# Nanobody design against a RelE/ParE family toxin from Duganella

The starting design is a 115-residue nanobody (VHH) modelled against a type II toxin-antitoxin system RelE/ParE family toxin from Duganella, or possibly one domain of it.

Target: MTWHPDALADVARLHQFLSQSSPAAARRGAAAIIKAANKIIRTPHLGTPCAEFREWPAKFGKRAYVLRYFILDNGDVLITRVWHSREQKPI

Starting design: QVQLVESGGALVQPGGSLRLSCAASGFPLLLADIRWYRQAPGKEREWVAGMRPLSDSGSYEDSVKGRFTISRDDARNTVYLQMNSLKPEDTAVYYCNVRYRGNYWGQGTQVTVSS

The predicted pose of the binder on its target:
Amino acid sequence: MTWHPDALADVARLHQFLSQSSPAAARRGAAAIIKAANKIIRTPHLGTPCAEFREWPAKFGKRAYVLRYFILDNGDVLITRVWHSREQKPI
Amino acid sequence: QVQLVESGGALVQPGGSLRLSCAASGFPLLLADIRWYRQAPGKEREWVAGMRPLSDSGSYEDSVKGRFTISRDDARNTVYLQMNSLKPEDTAVYYCNVRYRGNYWGQGTQVTVSS
């Protein structure tokens, strides 16, 4: 599993934003990202198809992040974007 | 692929300061267990400092407490080791180590403290 630079920036943005108001919720959201990424590696085809990519929710309490990924030709996973479920989806 | 690139090692006088950097690509350092190690000539590699996943605080080996500070810049996906009040016994190759679904090492950066 590899993370695109855009996904690295997304994770940093999301964590920083939530940490300002709720450090505990920010830690839970980051832990949910880890847990979702581990599930994606084990069963990458179970993510919801969306055009040429797949999406997987990372739920934490009443909130969720969404991971966008591709399954590469060699079967490896590329995480391309991460956003809050109530945000506008990135392009 | 996961890559770690250390930089910042130099020759400095006793009492001087250095800042080591470890830039990571391919995974978010925020989600990783991050450590600095060092190896002096003729000695075993020893742990210096660490930062647990999702933490903003570091832990330190006793001999460097109060002199060294580990930090993480999430926007740059980079971890730092600020080294102050350097002593000749701090002379070593310093290594960045990251544990995230695997165990990754940088190439090392030489720090030499000599008058």

Numbering runs sequentially along each chain, with no antibody scheme. CDR1 supplies most of the interface: G26 forms a backbone-to-backbone hydrogen bond with target W3, P28 rests against target W3 and L8, L30 meets target H15, and L31 lies against target W3, A30 and I34. L54 in CDR2 touches target A30, and framework D74 touches target A12. R101 in CDR3 hydrogen-bonds to target N38 and leans on target I41. Target W3 is in a loop, while these other target residues are helical.

All structures and outcomes here are computed, and none comes from an experiment. Each candidate makes one replacement in the incumbent, the best design so far, and is compared with it.

## L to N at position 31

Changing L to N at position 31 in CDR1 brings a large predicted loss. The leucine lies against target W3, A30 and I34, whereas the asparagine candidate cannot be placed reliably. A polar amide is probably a poor partner for this nonpolar patch, which offers little to repay the loss of its water.

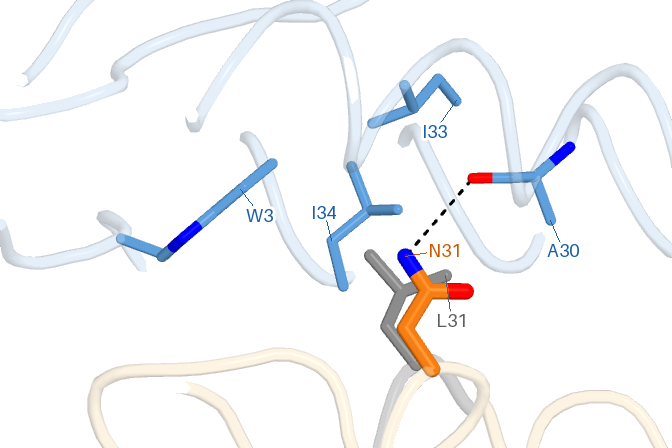
L to N at position 31 near target W3, A30, I33 and I34, with the old side chain gray, the new one orange and target residues blue. Each close-up shows one of several predicted models, with close polar atoms joined by dashes; the text goes by what most predictions agree on, which may be fewer bonds.

## L to R at position 54

With L to R at position 54 in CDR2, the candidate ranks far worse. The leucine touches target A30, and with arginine the model finds no dependable arrangement. A long, positive side chain may be hard to fit against this helix, particularly with the like charge of target R27 nearby.

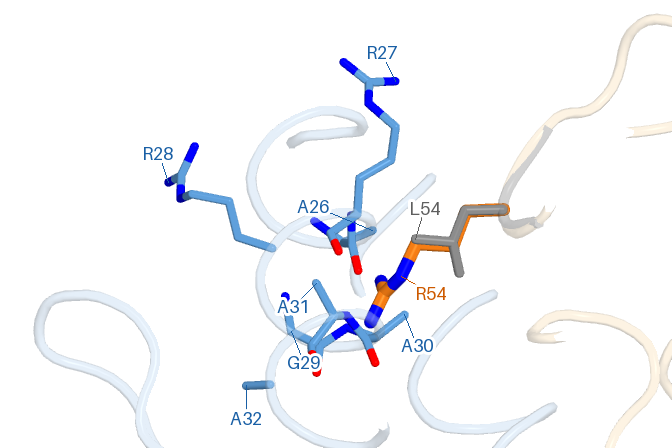
L to R at position 54, laid onto the earlier pose, beside target A26 through A32.

## I to A at position 34

The replacement of I to A at binder position 34 leaves the prediction about level. Neither residue at this CDR1 position keeps in contact with the target, so trimming the side chain removes nothing from the interface. The starting design remains the incumbent.

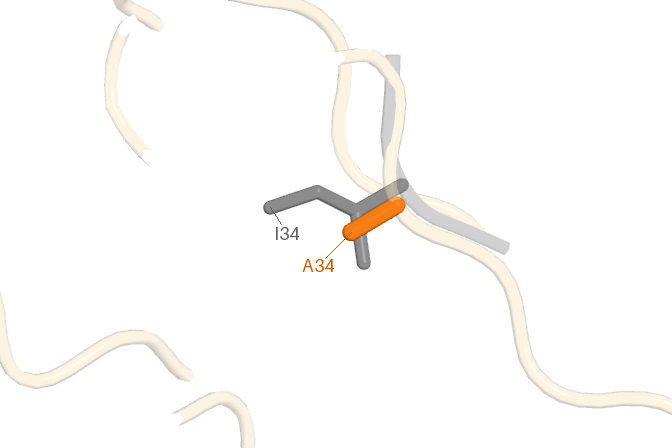
I to A at binder position 34, with no target residue close enough to be drawn.

## L to A at position 30

The candidate with L to A at position 30 underperforms in silico. The CDR1 leucine rests on target H15, while the alanine only grazes target A30 and I34 in a changed pose. A methyl group may be too short to reach the histidine ring and keep the loop in place.

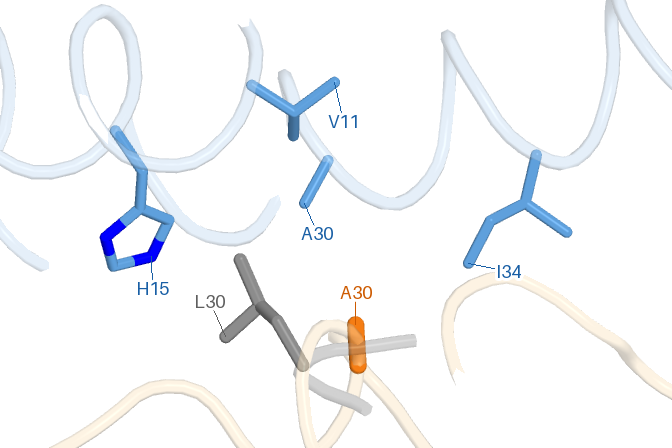
L to A at binder position 30, with target V11, H15, A30 and I34.

## P to G at position 28

Going from P to G at position 28 makes the design less likely to bind, by the model. The proline sits against target W3 and L8, but glycine holds no lasting contact and the nanobody sits differently. Losing the ring removes both a nonpolar surface and a restraint on the CDR1 backbone, and either could matter.

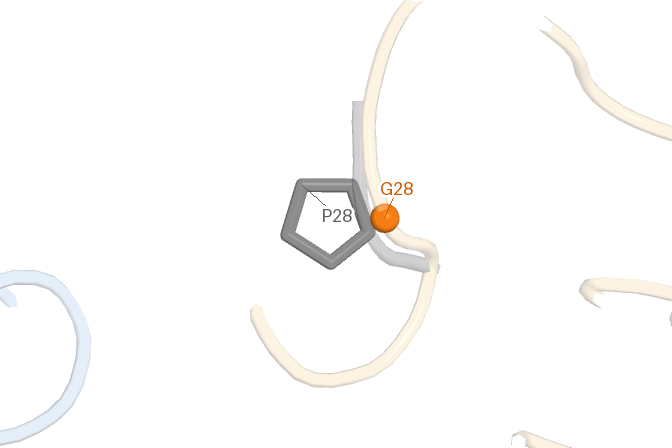
P to G at position 28, with the old binder laid onto the new pose and no target residue near enough to be drawn.

## F to I at position 27

With F to I at position 27 in CDR1, the candidate comes out ahead in the prediction and becomes the incumbent. Both residues only brush target W3 and L8, and binder D74 loses its contact with target A12. These contacts do not explain the gain, though a smaller hydrophobic side chain might let the loop settle more comfortably.

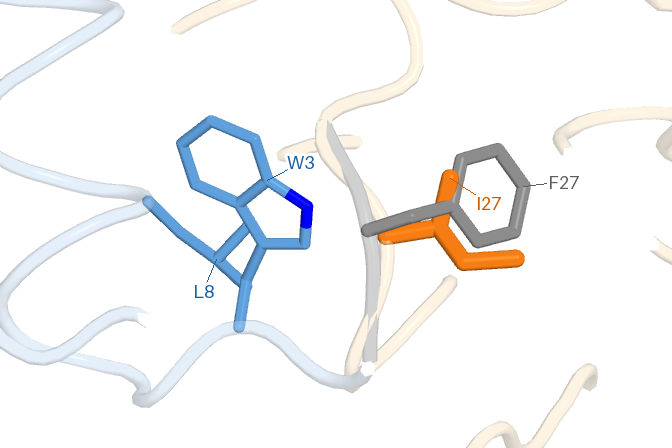
F to I at position 27, with target W3 and L8.

## G to V at position 26

The change of G to V at position 26 ranks far worse. The backbone hydrogen bond to target W3 survives, the valine adds contact with target T2, and binder Y100 gains a hydrogen bond to target W3. The contacts therefore do not account for the loss. One possibility is that CDR1 needs a backbone shape that glycine adopts easily and branched valine resists.

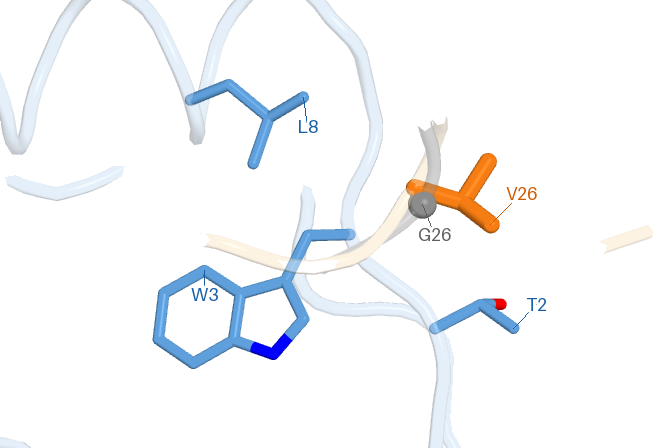
G to V at position 26, with target T2, W3 and L8.

## Y to Q at position 100

Changing Y to Q at position 100 in CDR3 yields a predicted gain, and the new incumbent carries both I27 and Q100. The tyrosine lies against target W3, which the glutamine hardly reaches. Less contact does not itself explain a gain, but a slimmer, flexible side chain may relieve crowding around a tryptophan that CDR1 also engages.

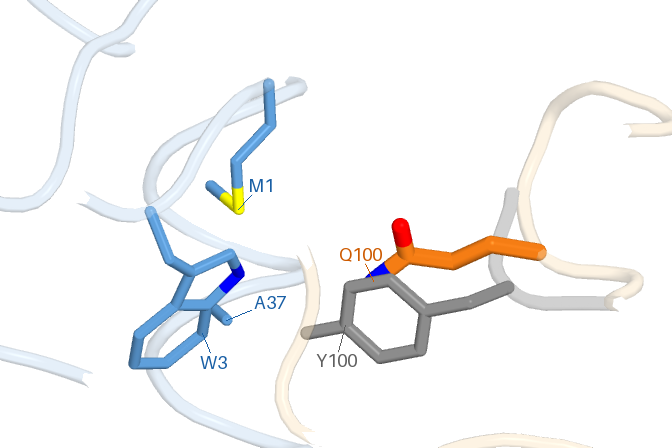
Y to Q at position 100, with target M1, W3 and A37.

## P to F at position 28

The candidate with P to F at position 28 falls far behind in the prediction. Proline's contacts with target W3 and L8 disappear, and the phenylalanine meets target H15 in another pose. The aromatic ring may be too large for the original site, and it cannot restrain the backbone as proline does.

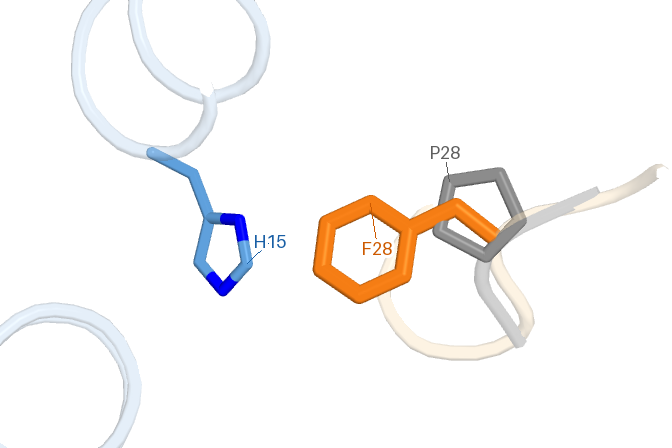
P to F at position 28, with the old binder laid onto the new pose, beside target H15.

## R to L at position 101

With R to L at position 101, the design underperforms in silico. The incumbent's CDR3 arginine leans on target I41, whereas the leucine lies against target W3. Binder L31 also loses contact with target W3, and binder L54 with target I34. The shorter, nonpolar side chain seems to give up the far edge of the site and disturb the central contacts.

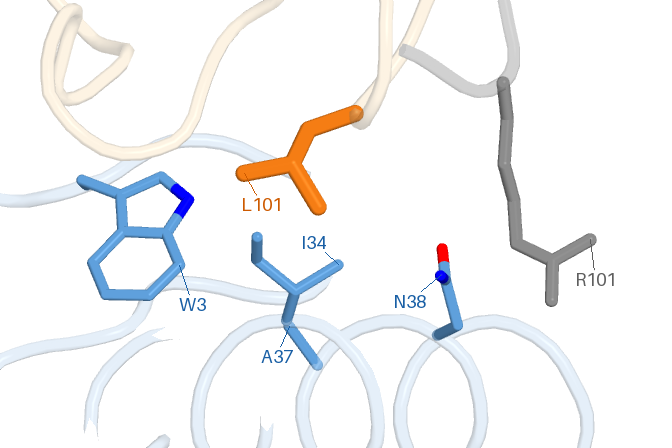
R to L at position 101, with the old binder laid onto the new pose, near target W3, I34, A37 and N38.

## S to D at position 55

Replacing S to D at position 55 in CDR2 makes no appreciable predicted difference. Neither side chain maintains contact with the target. Although target R27 is nearby, the added negative charge forms no stable pairing with it, and the incumbent keeps its serine.

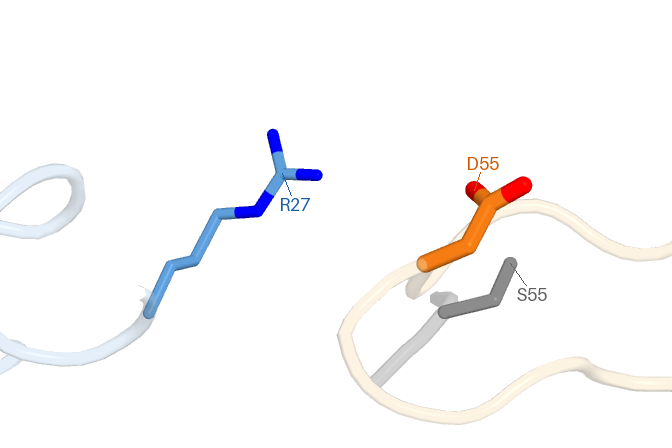
S to D at position 55, with target R27.

## P to I at position 28

The change of P to I at position 28 leaves the design much less likely to bind, by the model. Proline fits against target W3 and L8, while the isoleucine candidate has no trustworthy placement. Since isoleucine is also nonpolar, the result suggests that proline's compact shape or backbone restraint matters more than hydrophobicity alone.

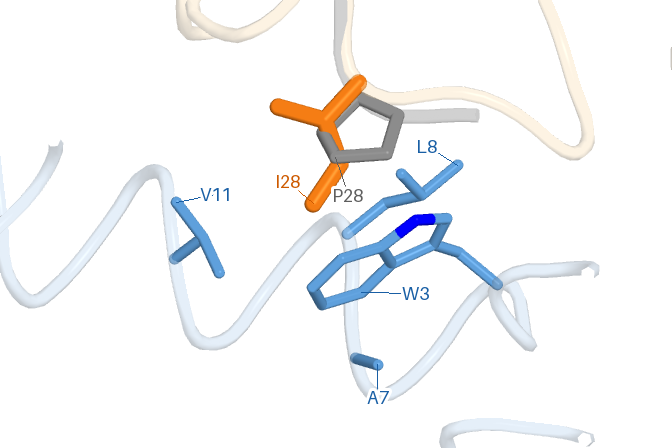
P to I at position 28, with target W3, A7, L8 and V11.

## L to I at position 30

Changing L to I at position 30 produces a large predicted loss. Both isomers rest against target H15, so the contacts offer no explanation. Isoleucine branches closer to the backbone and might strain CDR1. Together with the alanine result, this suggests that both reach and shape count here.

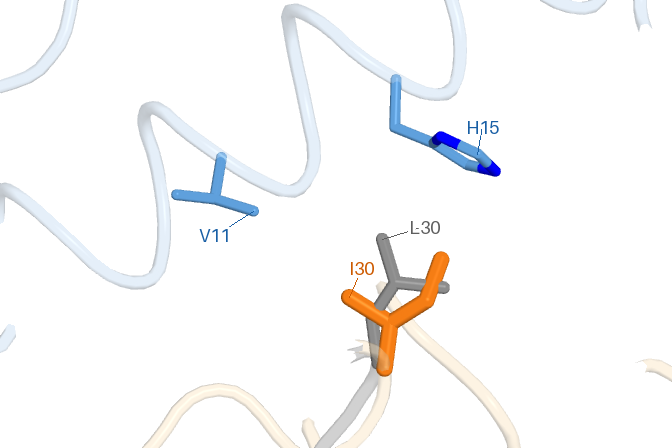
L to I at position 30, with target V11 and H15.

## N to D at position 103

With N to D at position 103 in CDR3, the candidate ranks about the same and is not carried forward. Neither residue has a persistent target contact, so exchanging the amide for a similarly sized carboxylate probably leaves the interface undisturbed.

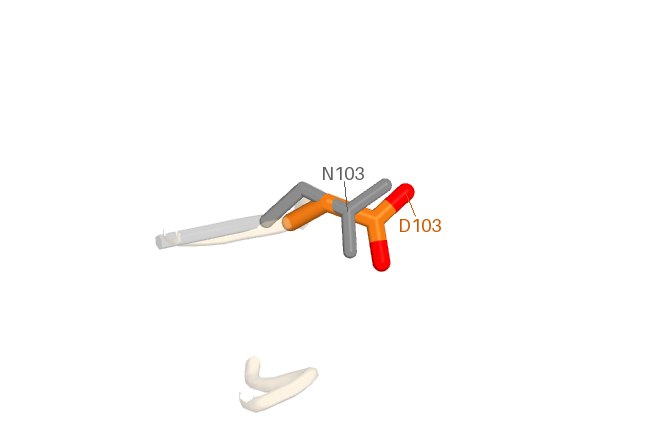
N to D at position 103, with no target residue close enough to be drawn.

## L to E at position 54

The candidate with L to E at position 54 draws level in silico, so leucine stays. In the incumbent it lies along target A30, A31 and I34, while glutamate touches target R27 and A30. Proximity to the positive arginine may offset the lost nonpolar contact, although no salt bridge appears. This would also fit the poor result for arginine at this position.

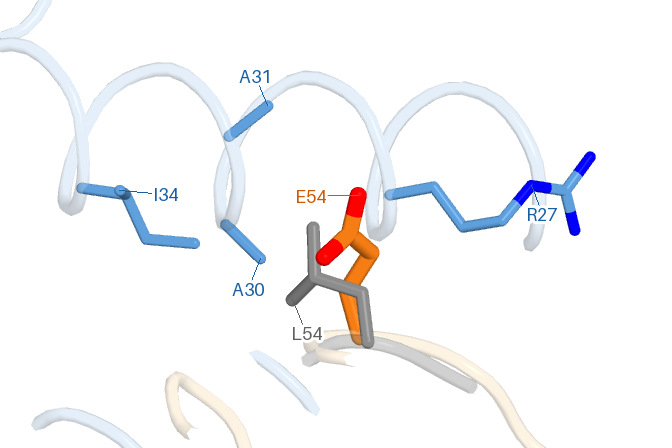
L to E at position 54, with target R27, A30, A31 and I34.

## L to F at position 31

With L to F at position 31, the candidate outperforms the incumbent in silico and takes its place, keeping I27 and Q100. Leucine contacts target W3, A30, I33 and I34, and phenylalanine retains all of these while also reaching target V11. The larger ring probably fills this hydrophobic hollow more completely, consistent with the large predicted loss for polar asparagine.

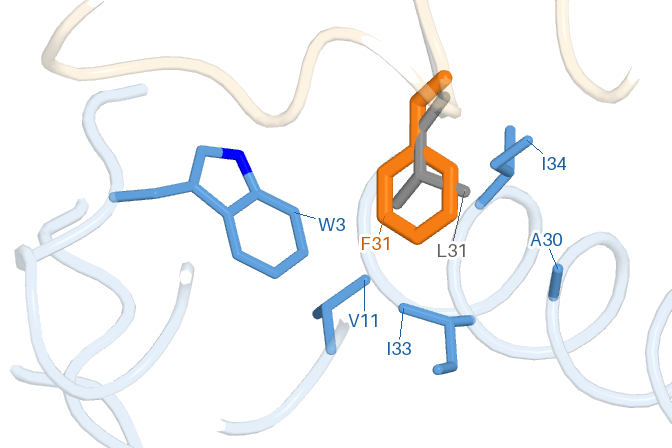
L to F at position 31, with target W3, V11, A30, I33 and I34.

## P to I at position 28, alongside F31

Made in the incumbent that carries F31, P to I at position 28 again ranks far worse. Proline still sits against target W3 and L8, and isoleucine again leaves the model without a credible complex. Fuller packing at position 31 apparently cannot make up for losing the proline.

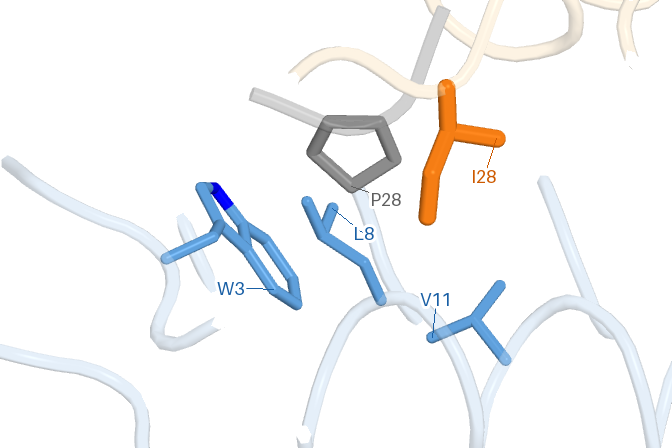
P to I at position 28, with target W3, L8 and V11.

## L to I at position 54

Changing L to I at position 54 brings neither a clear predicted gain nor a loss. Isoleucine keeps leucine's contacts with target A30, A31 and I34 and adds target R27, while binder D74 regains target A12. This position seems more forgiving of shape than position 30, but the extra contacts earn nothing and the incumbent stands.

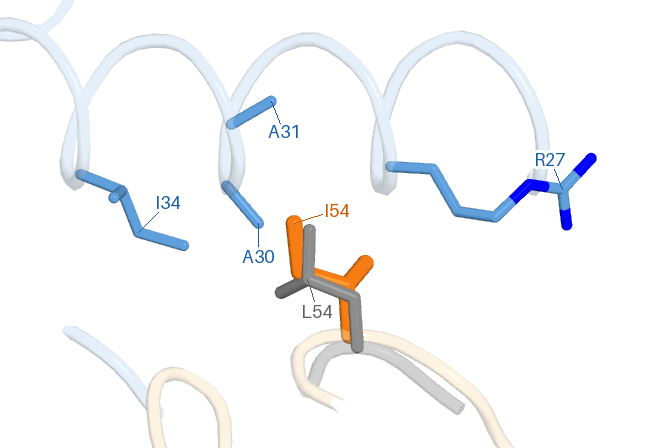
L to I at position 54, with target R27, A30, A31 and I34.

## P to Y at position 28

The candidate with P to Y at position 28 comes out far behind in the prediction. In place of proline's fit against target W3 and L8, there is no convincing pose. As with phenylalanine and isoleucine, added bulk and lost backbone restraint are both plausible causes.

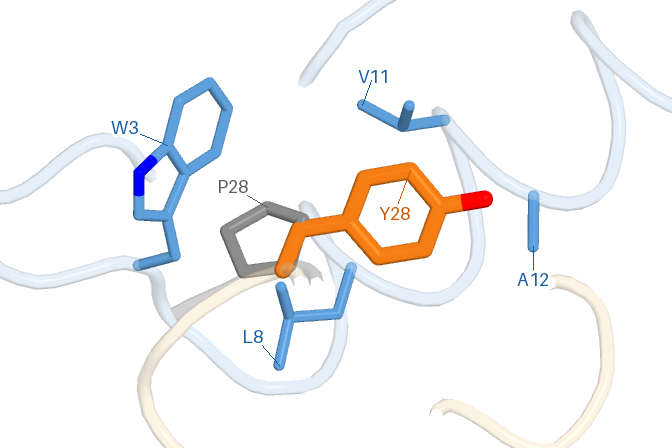
P to Y at position 28, with target W3, L8, V11 and A12.

## The best design

The best design carries F to I at position 27, L to F at position 31 and Y to Q at position 100. It ranks far better than the start, and its interface is predicted with confidence.

Final design: QVQLVESGGALVQPGGSLRLSCAASGIPLLFADIRWYRQAPGKEREWVAGMRPLSDSGSYEDSVKGRFTISRDDARNTVYLQMNSLKPEDTAVYYCNVRQRGNYWGQGTQVTVSS

Of these replacements, only F31 makes substantial target contact. The backbone of binder Q1 also hydrogen-bonds to target T2 in this complex.

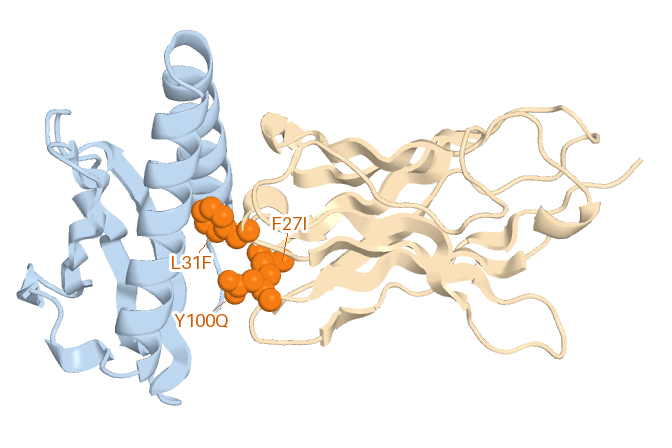
The whole final complex, with the target pale blue, the binder pale orange and side chains that differ from the start as orange spheres.

## What the predictions favor for this target

The predictions favor a binder whose CDR1 covers target W3 and the neighboring nonpolar helical surface. Position 31 does best with a large hydrophobic side chain, phenylalanine reaching target W3, V11, A30, I33 and I34. Around it, the model prefers glycine at 26 for the backbone pairing with target W3, proline at 28 against target W3 and L8, and leucine at 30 against target H15. Positions 27 and 100 do better with isoleucine and glutamine than with their original aromatic residues.

Toward the edges, arginine at 101 is favored over leucine, and in the final design it meets target N38 and I41. Position 54 accepts leucine, isoleucine or glutamate beside target A30. The replacements tried at binder positions 34, 55 and 103 make little difference.

The model argues against asparagine at 31, arginine at 54, valine at 26, a shorter or differently branched side chain at 30, and every tested substitute for P28, especially the bulky ones. Added contact alone is a poor guide, since the predictions appear to reward filling the hydrophobic center while preserving the shape of CDR1.